# Minibinder substitutions against the SH3b domain-containing protein of Orenia metallireducens

Target: MLTLTAWAKQLFFIKVNQEKLRIEPNGRAIATLPKNTQVEIIGSTDKWIKVKVEGWISKESISNDLPDDKDEKIISPGFVYRAIKLRGNNGRINISGKLTNQTGKDYQLTTFIIRLYNNSGSPIGTSYIHINNFANNQTKPFNVTTAGYLSQVDDYSIEFEGGI

Starting binder: FNPGKKATMYAEKKDGSKVELDLSAEKNSVHATLTVNGEIYHATLVRKNGELYFTADTDDPDLYSIAFRAIVRFVNQ

Co-folded model of the target and the binder:
Amino acid sequence: MLTLTAWAKQLFFIKVNQEKLRIEPNGRAIATLPKNTQVEIIGSTDKWIKVKVEGWISKESISNDLPDDKDEKIISPGFVYRAIKLRGNNGRINISGKLTNQTGKDYQLTTFIIRLYNNSGSPIGTSYIHINNFANNQTKPFNVTTAGYLSQVDDYSIEFEGGI
Amino acid sequence: FNPGKKATMYAEKKDGSKVELDLSAEKNSVHATLTVNGEIYHATLVRKNGELYFTADTDDPDLYSIAFRAIVRFVNQ
């Protein structure tokens, strides 16, 4: 006879005043959990616990329109980026994503600058994206790295530096 | 590129430092020498196998951007 009941969930409580919930171990913060917030452990590593948090939010805070799988942002003069992922490893931050050229112009070389910011809005990292042979209406992936700790990153920006 | 083409350009860093750029072209490369407060930096754009590669010997993002934009302007003239 298979058992059956799921094991009782392991429930724990945040014991510090402000604990950051992160997208991955040592990664970008996505929320802050106050002391005594109940969490369910759903995974662990040597120094990190993956958790669920259950609760209620205002109906006015959500939309019936599900976000698409792409978080598109427009860069003047007509580039679009999406699917941005940041991953941290031992003092380096890897940044990957996709860029689409909607400028109406073909480029032999384009360069974009990525800036990373902490929760105070101060710049903490810079990297460059170089894309060769970037034709109008093409989408190309990029993968670049900069020094820094992902745990300190709150936000980023991508700007077009120029093209040939 | 136009071999033998040269230009001198001037720019300013965000901190107010003056940048003098001396640019020159060869068939498959452009070189920029940047002088900032007596220090010299180099940036190049190289054509290799139908692709363009930009490098600069500075970790200063402000100077890196100045060098790249100058080379872009030089090439597009």
């Amino acid at each position: 006879m298979l058992t059956l009941t799921a094991w009782a969930k392991q429930l724990f409580f945040i014991k510090v005043n402000q604990e950051k919930l992160r997208i991955e171990p040592n990664g970008r913060a996505i929320a802050t959990l106050p002391k005594n917030t109940q969490v369910e452990i759903i995974g662990s590593t040597d120094k990190w616990i993956k958790v669920k948090v259950e609760g209620w939010i205002s109906k006015e805070s959500i939309s019936n329109d599900l976000p698409d799988d792409k978080d598109e942002k427009i860069i003047s003069p007509g580039f679009v980026y999406r699917a941005i992922k940041l991953r941290g490893n031992n003092g380096r931050i890897n940044i990957s994503g996709k860029l689409t050229n909607q400028t109406g112009k073909d480029y032999q070389l384009t360069t974009f600058i990525i800036r990373l910011y902490n929760n105070s809005g101060s710049p903490i990292g810079t990297s460059y994206i170089h894309i060769n042979n970037f034709a109008n209406n093409q989408t190309k992936p990029f993968n670049v790295t900069t020094a820094g700790y992902l745990s300190q990153v709150d936000d980023y920006s991508i700007e077009f530096e120029g093209g040939i | 590129f136009n071999p033998g083409k040269k230009a001198t350009m001037y720019a300013e860093k965000k901190d107010g430092s003056k940048v003098e750029l001396d640019l020159s072209a060869e068939k498959n490369s452009v070189h920029a020498t940047l002088t900032v407060n007596g220090e010299i930096y180099h940036a190049t754009l190289v054509r290799k196998n139908g692709e363009l590669y930009f490098t600069a010997d500075t970790d200063d993002p402000d100077l890196y951007s100045i060098a790249f934009r100058a080379i872009v302007r030089f090439v597009n003239q």

None of these binders has been made or tested; all structures and outcomes are predictions.

## Serine in place of Leu52, methionine in place of Phe68

The binder's strand residue Leu52 touches the target's Gln108, Leu109 and Ile164, its backbone hydrogen-bonding to Asn132. Its helix residue Phe68 meets the target's Thr111, Glu161 and Gly162. How should this mutant rank against the template, the best design so far?

About level in predicted binding, so the template stays. The binder shifts: Ser52 hydrogen-bonds to the target's Gln108 and Asn133, while Met68 meets Leu109 and His130. New polar contacts may offset lost hydrophobic ones.

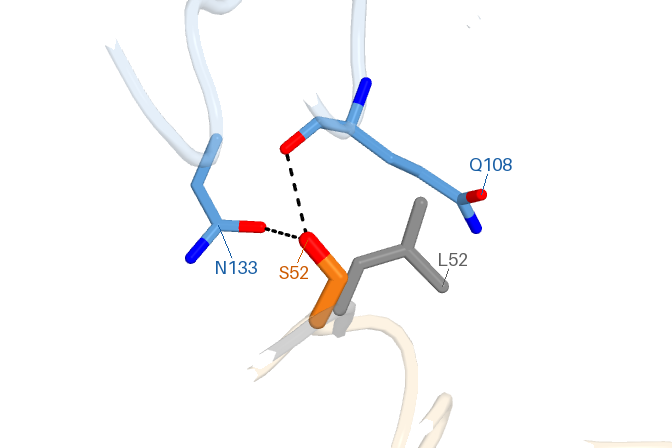
Serine in place of Leu52 near target Gln108 and Asn133, with the old binder overlaid on the new pose (old side chain gray, new orange, target blue). These views use one predicted model apiece and draw its polar contacts as dashes; the text goes by what most predictions agree on, which may be fewer bonds.

## Aspartate in place of Glu51

The binder's strand residue Glu51 rests against the target's Asn132. Would ordering this mutant give a better binder?

No, an equivalent one is predicted, and the template stays. Asp51 keeps that contact and hydrogen-bonds to the target's Asn133, perhaps gaining little because water competes for such bonds.

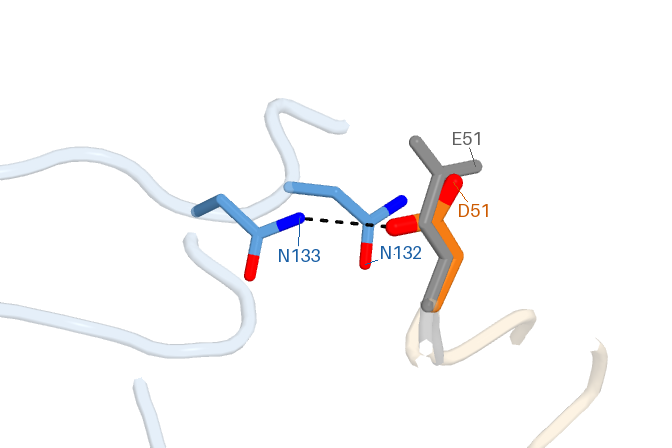
Aspartate in place of Glu51, beside target Asn132 and Asn133.

## Phenylalanine in place of Leu52, valine in place of Phe68

The binder's Leu52 and Phe68 cover target patches around Leu109 and Thr111, respectively. Is this pair harmful or helpful?

Harmful to predicted binding, and it is dropped. The mutant cannot be placed reliably. Crowding at 52 or lost coverage at 68 could be responsible.

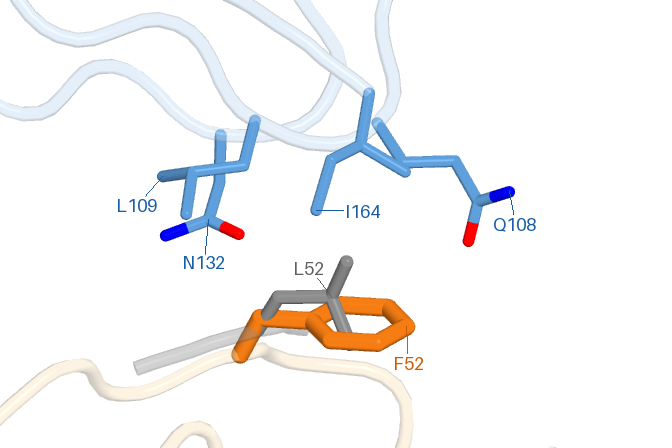
Phenylalanine in place of Leu52, overlaid on the earlier pose, with target Gln108, Leu109, Asn132 and Ile164.

## Leucine in place of Glu51, serine in place of Leu52

The binder's Glu51 touches the target's Asn132, and its Leu52 reaches Gln108, Leu109 and Ile164. Which way does this pair shift affinity?

Upward, by prediction, and the mutant becomes the template. In a shifted pose, Leu51 meets the target's Asn133, and Ser52 hydrogen-bonds to Gln108 and, through its backbone, Asn133. The binder's Leu45 now reaches the target's Leu109, and its Ser65 bonds to His130. The new seating may explain the gain, but neither substitution earns credit alone.

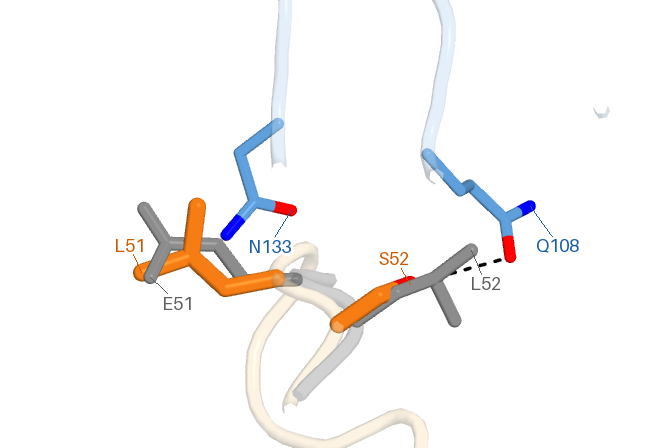
Leucine in place of Glu51 and serine in place of Leu52 near target Gln108 and Asn133, with the old binder overlaid on the new pose.

## Glutamine in place of Ser65

The binder's helix residue Ser65 lies against the target's Tyr128 and hydrogen-bonds to His130. How does this mutant compare with the template?

It is predicted to underperform badly and is discarded. No dependable pose emerges; glutamine can also hydrogen-bond, but is probably too long here.

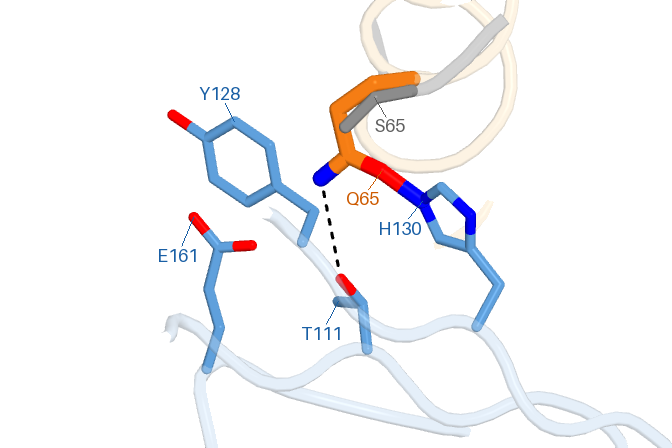
Glutamine in place of Ser65, with target Thr111, Tyr128, His130 and Glu161.

## Arginine in place of Ser52

The binder's Ser52 bonds to the target's Gln108 and Asn133. Were it arginine, how would the binder fare?

Far worse than the template in predicted binding, so serine stays. The pose is uncertain. A long, charged side chain may not fit where serine and leucine do.

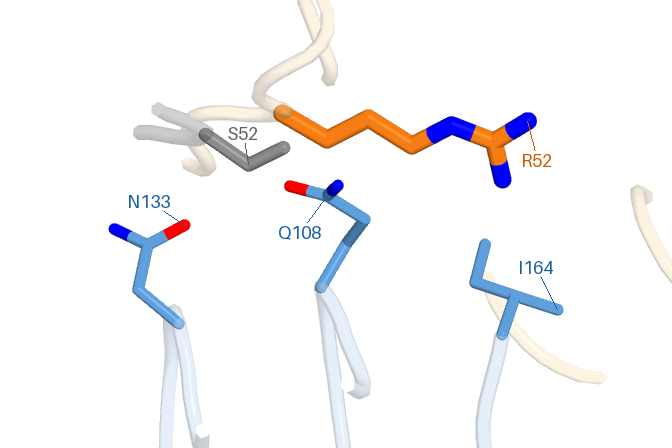
Arginine in place of Ser52, with target Gln108, Asn133 and Ile164.

## Histidine in place of Phe54, tryptophan in place of Arg69

The binder's strand residue Phe54 only grazes the target's Leu109 and Asn132. Its helix residue Arg69 touches the target's Thr111, Tyr128 and His130 and forms a salt bridge with Glu161. Where should this mutant rank?

Far below the template in predicted binding, and it is dropped. Its placement is unreliable. Tryptophan cannot form the salt bridge, a plausible cost, though histidine may contribute.

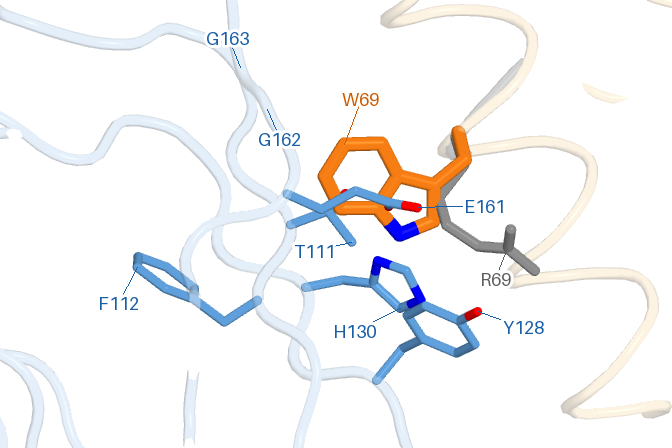
Tryptophan in place of Arg69, overlaid on the earlier pose, with target residues including Tyr128, His130 and Glu161.

## Glutamate in place of Ser52, leucine in place of Phe68

The binder's Ser52 bonds to the target's Gln108 and Asn133, while its Phe68 now covers Leu109 and His130. Would ordering this mutant yield a better binder?

No, a much worse one is predicted, and the template stands. Without a trustworthy pose, either the charge at 52 or the smaller side chain at 68 could be the cause.

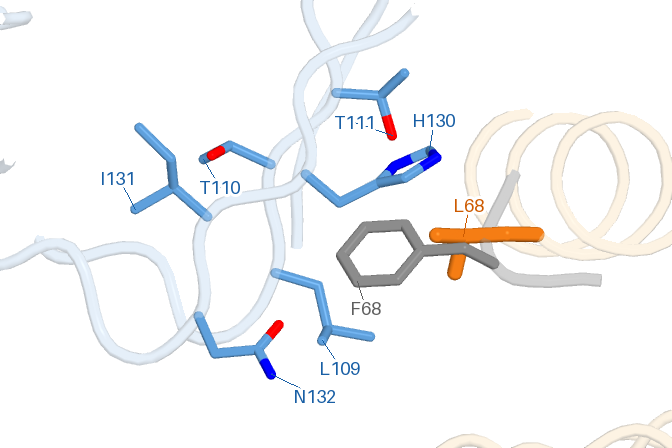
Leucine in place of Phe68, with target residues including Leu109 and His130.

## Glutamate in place of Phe68

The ring of the binder's Phe68 lies on the target's Leu109 and His130. Is this substitution harmful or helpful?

Very harmful to predicted binding, so phenylalanine stays. No clear pose emerges. Burying a charge against the target's hydrophobic Leu109 is probably costly.

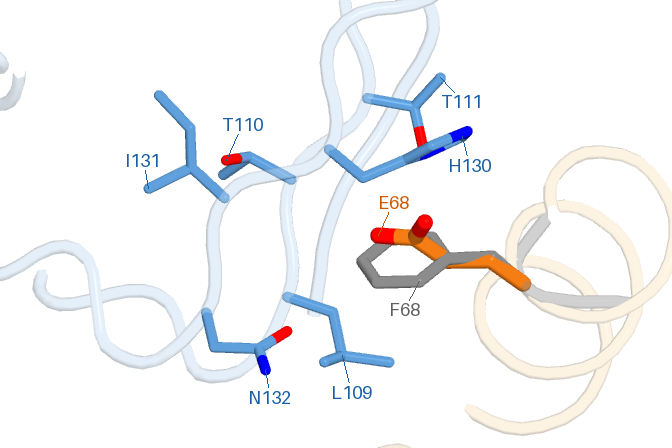
Glutamate in place of Phe68, overlaid on the earlier pose, with target residues including Leu109 and His130.

## Proline in place of Phe54

The binder's Phe54 merely brushes the target's Leu109 and Asn132. In which direction does proline move affinity?

Sharply upward, by prediction, and this mutant becomes the template. Pro54 settles against the target's Asn132. The binder's Leu45 gains contact with the target's Ile164, and its Lys14 bonds to Thr146, although its Phe68 leaves His130. A compact, rigid residue may let the strand sit more snugly.

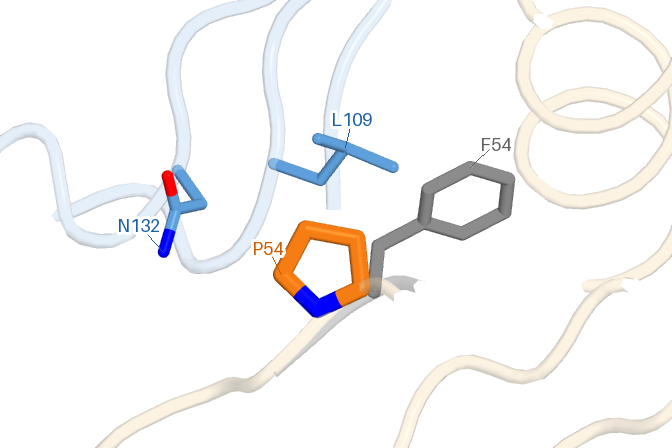
Proline in place of Phe54, with target Leu109 and Asn132.

## Aspartate in place of Asn28

The binder's loop residue Asn28 makes no lasting contact with the target. How does this mutant compare with the template?

It is predicted to match it, and is not kept. Asp28 also stays clear of the target, which probably explains the tolerance. The bond from binder Lys14 to target Thr146 disappears without evident cost.

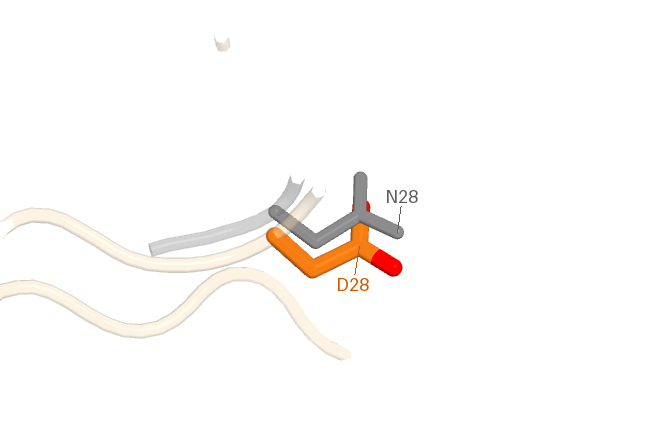
Aspartate in place of Asn28, with no target residue close enough to draw.

## Glutamate in place of Asn76

Near the end of the binder's helix, Asn76 hydrogen-bonds to the backbone of the target's Gly163. Were it glutamate, how would the binder fare?

Far worse in predicted binding, so asparagine stays. Glu76 only skims the target's Gly162 to Ile164, and the binder's Leu45 loses Ile164. Glutamate lacks asparagine's hydrogen-bond donor, which this backbone may require.

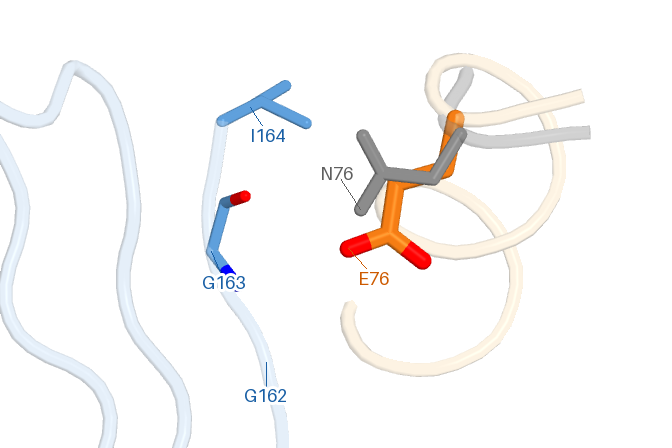
Glutamate in place of Asn76, with target Gly162, Gly163 and Ile164.

## Isoleucine in place of Leu45

The binder's strand residue Leu45 spans the target's Leu109 and Ile164. How should this mutant rank?

Below the template in predicted binding, so leucine stays. Ile45 retains only Leu109, and the binder's Ser65 loses its snug fit against the target's His130. Branching nearer the backbone probably shortens the side chain's reach.

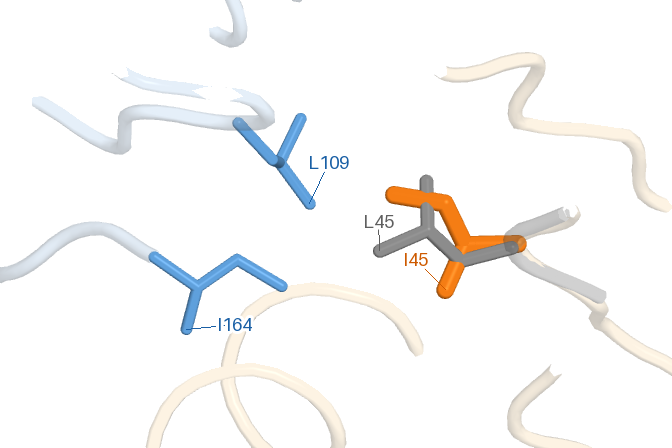
Isoleucine in place of Leu45, with target Leu109 and Ile164.

## Asparagine in place of Lys14, tryptophan in place of Arg69

The binder's loop residue Lys14 hydrogen-bonds to the target's Thr146 and Thr126 backbone. Its Arg69 touches the target's Thr111, bonds to Tyr128 and pairs with Glu161. Would ordering this mutant give a better binder?

No, a far weaker one is predicted, and it is dropped. Asn14 scarcely reaches the target's Thr126. Trp69 hydrogen-bonds to the target's Glu161, and the binder's Arg73 takes over the salt bridge, but its Tyr64 and Ser65 no longer nestle against His130. The replacement bridge seems insufficient, though either substitution could cause the loss.

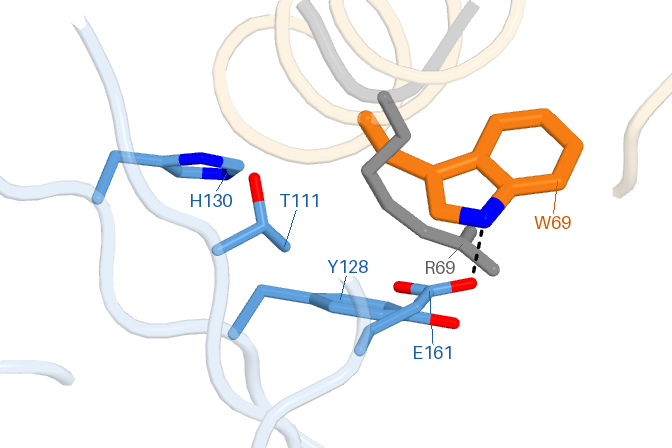
Tryptophan in place of Arg69, with target Thr111, Tyr128, His130 and Glu161.

## Leucine in place of Val72

The binder's helix residue Val72 sits against the target's Leu109, Gly162 and Gly163. Is this substitution harmful or helpful?

Very harmful to predicted binding, so valine stays. Leu72 also reaches the target's Ile164, but the binder's Leu45 loses that contact and its Ser65 loosens against His130. The extra bulk may wedge the surfaces apart.

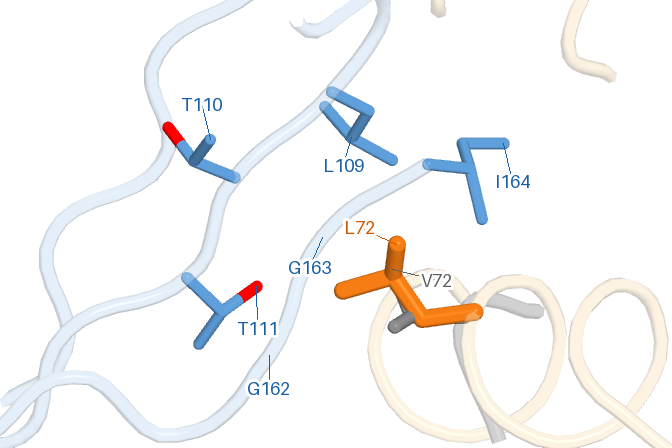
Leucine in place of Val72, with target residues including Leu109 and Gly162 to Ile164.

## What this target wants

The best design carries leucine in place of Glu51, serine in place of Leu52 and proline in place of Phe54. It is predicted to bind far better than the starting binder, with a confidently modelled interface.

Final binder: FNPGKKATMYAEKKDGSKVELDLSAEKNSVHATLTVNGEIYHATLVRKNGLSYPTADTDDPDLYSIAFRAIVRFVNQ

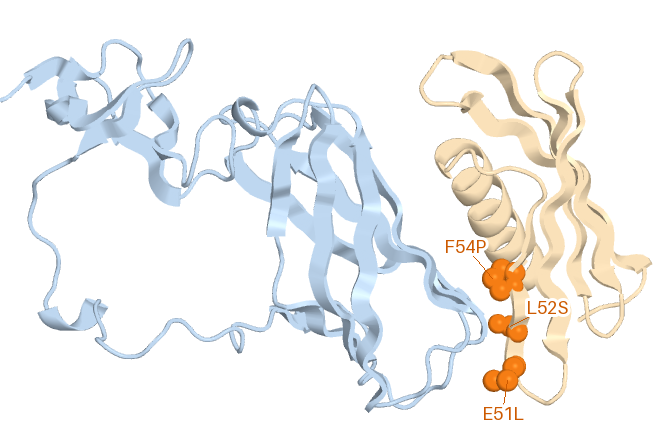
The final complex, with the target pale blue, the binder pale orange and the changed side chains as orange spheres.

The predictions favor closely fitted hydrophobic side chains over the target's Leu109 and Ile164, supplied by the binder's Leu45, Phe68, Val72 and Val75. Facing the target's Gln108, Asn132 and Asn133, they favor binder Leu51 together with a small, polar Ser52, plus a compact Pro54.

The favored polar pairings are binder Ser65 with target His130 and binder Asn76 with the target's Gly163 backbone. Binder Arg69, paired with target Glu161, and binder Lys14, near target Thr126, also seem worth keeping, though neither is changed alone.

The predictions argue against arginine at binder position 52, glutamate at 68 or 76, isoleucine at 45, and longer side chains at 65 or 72.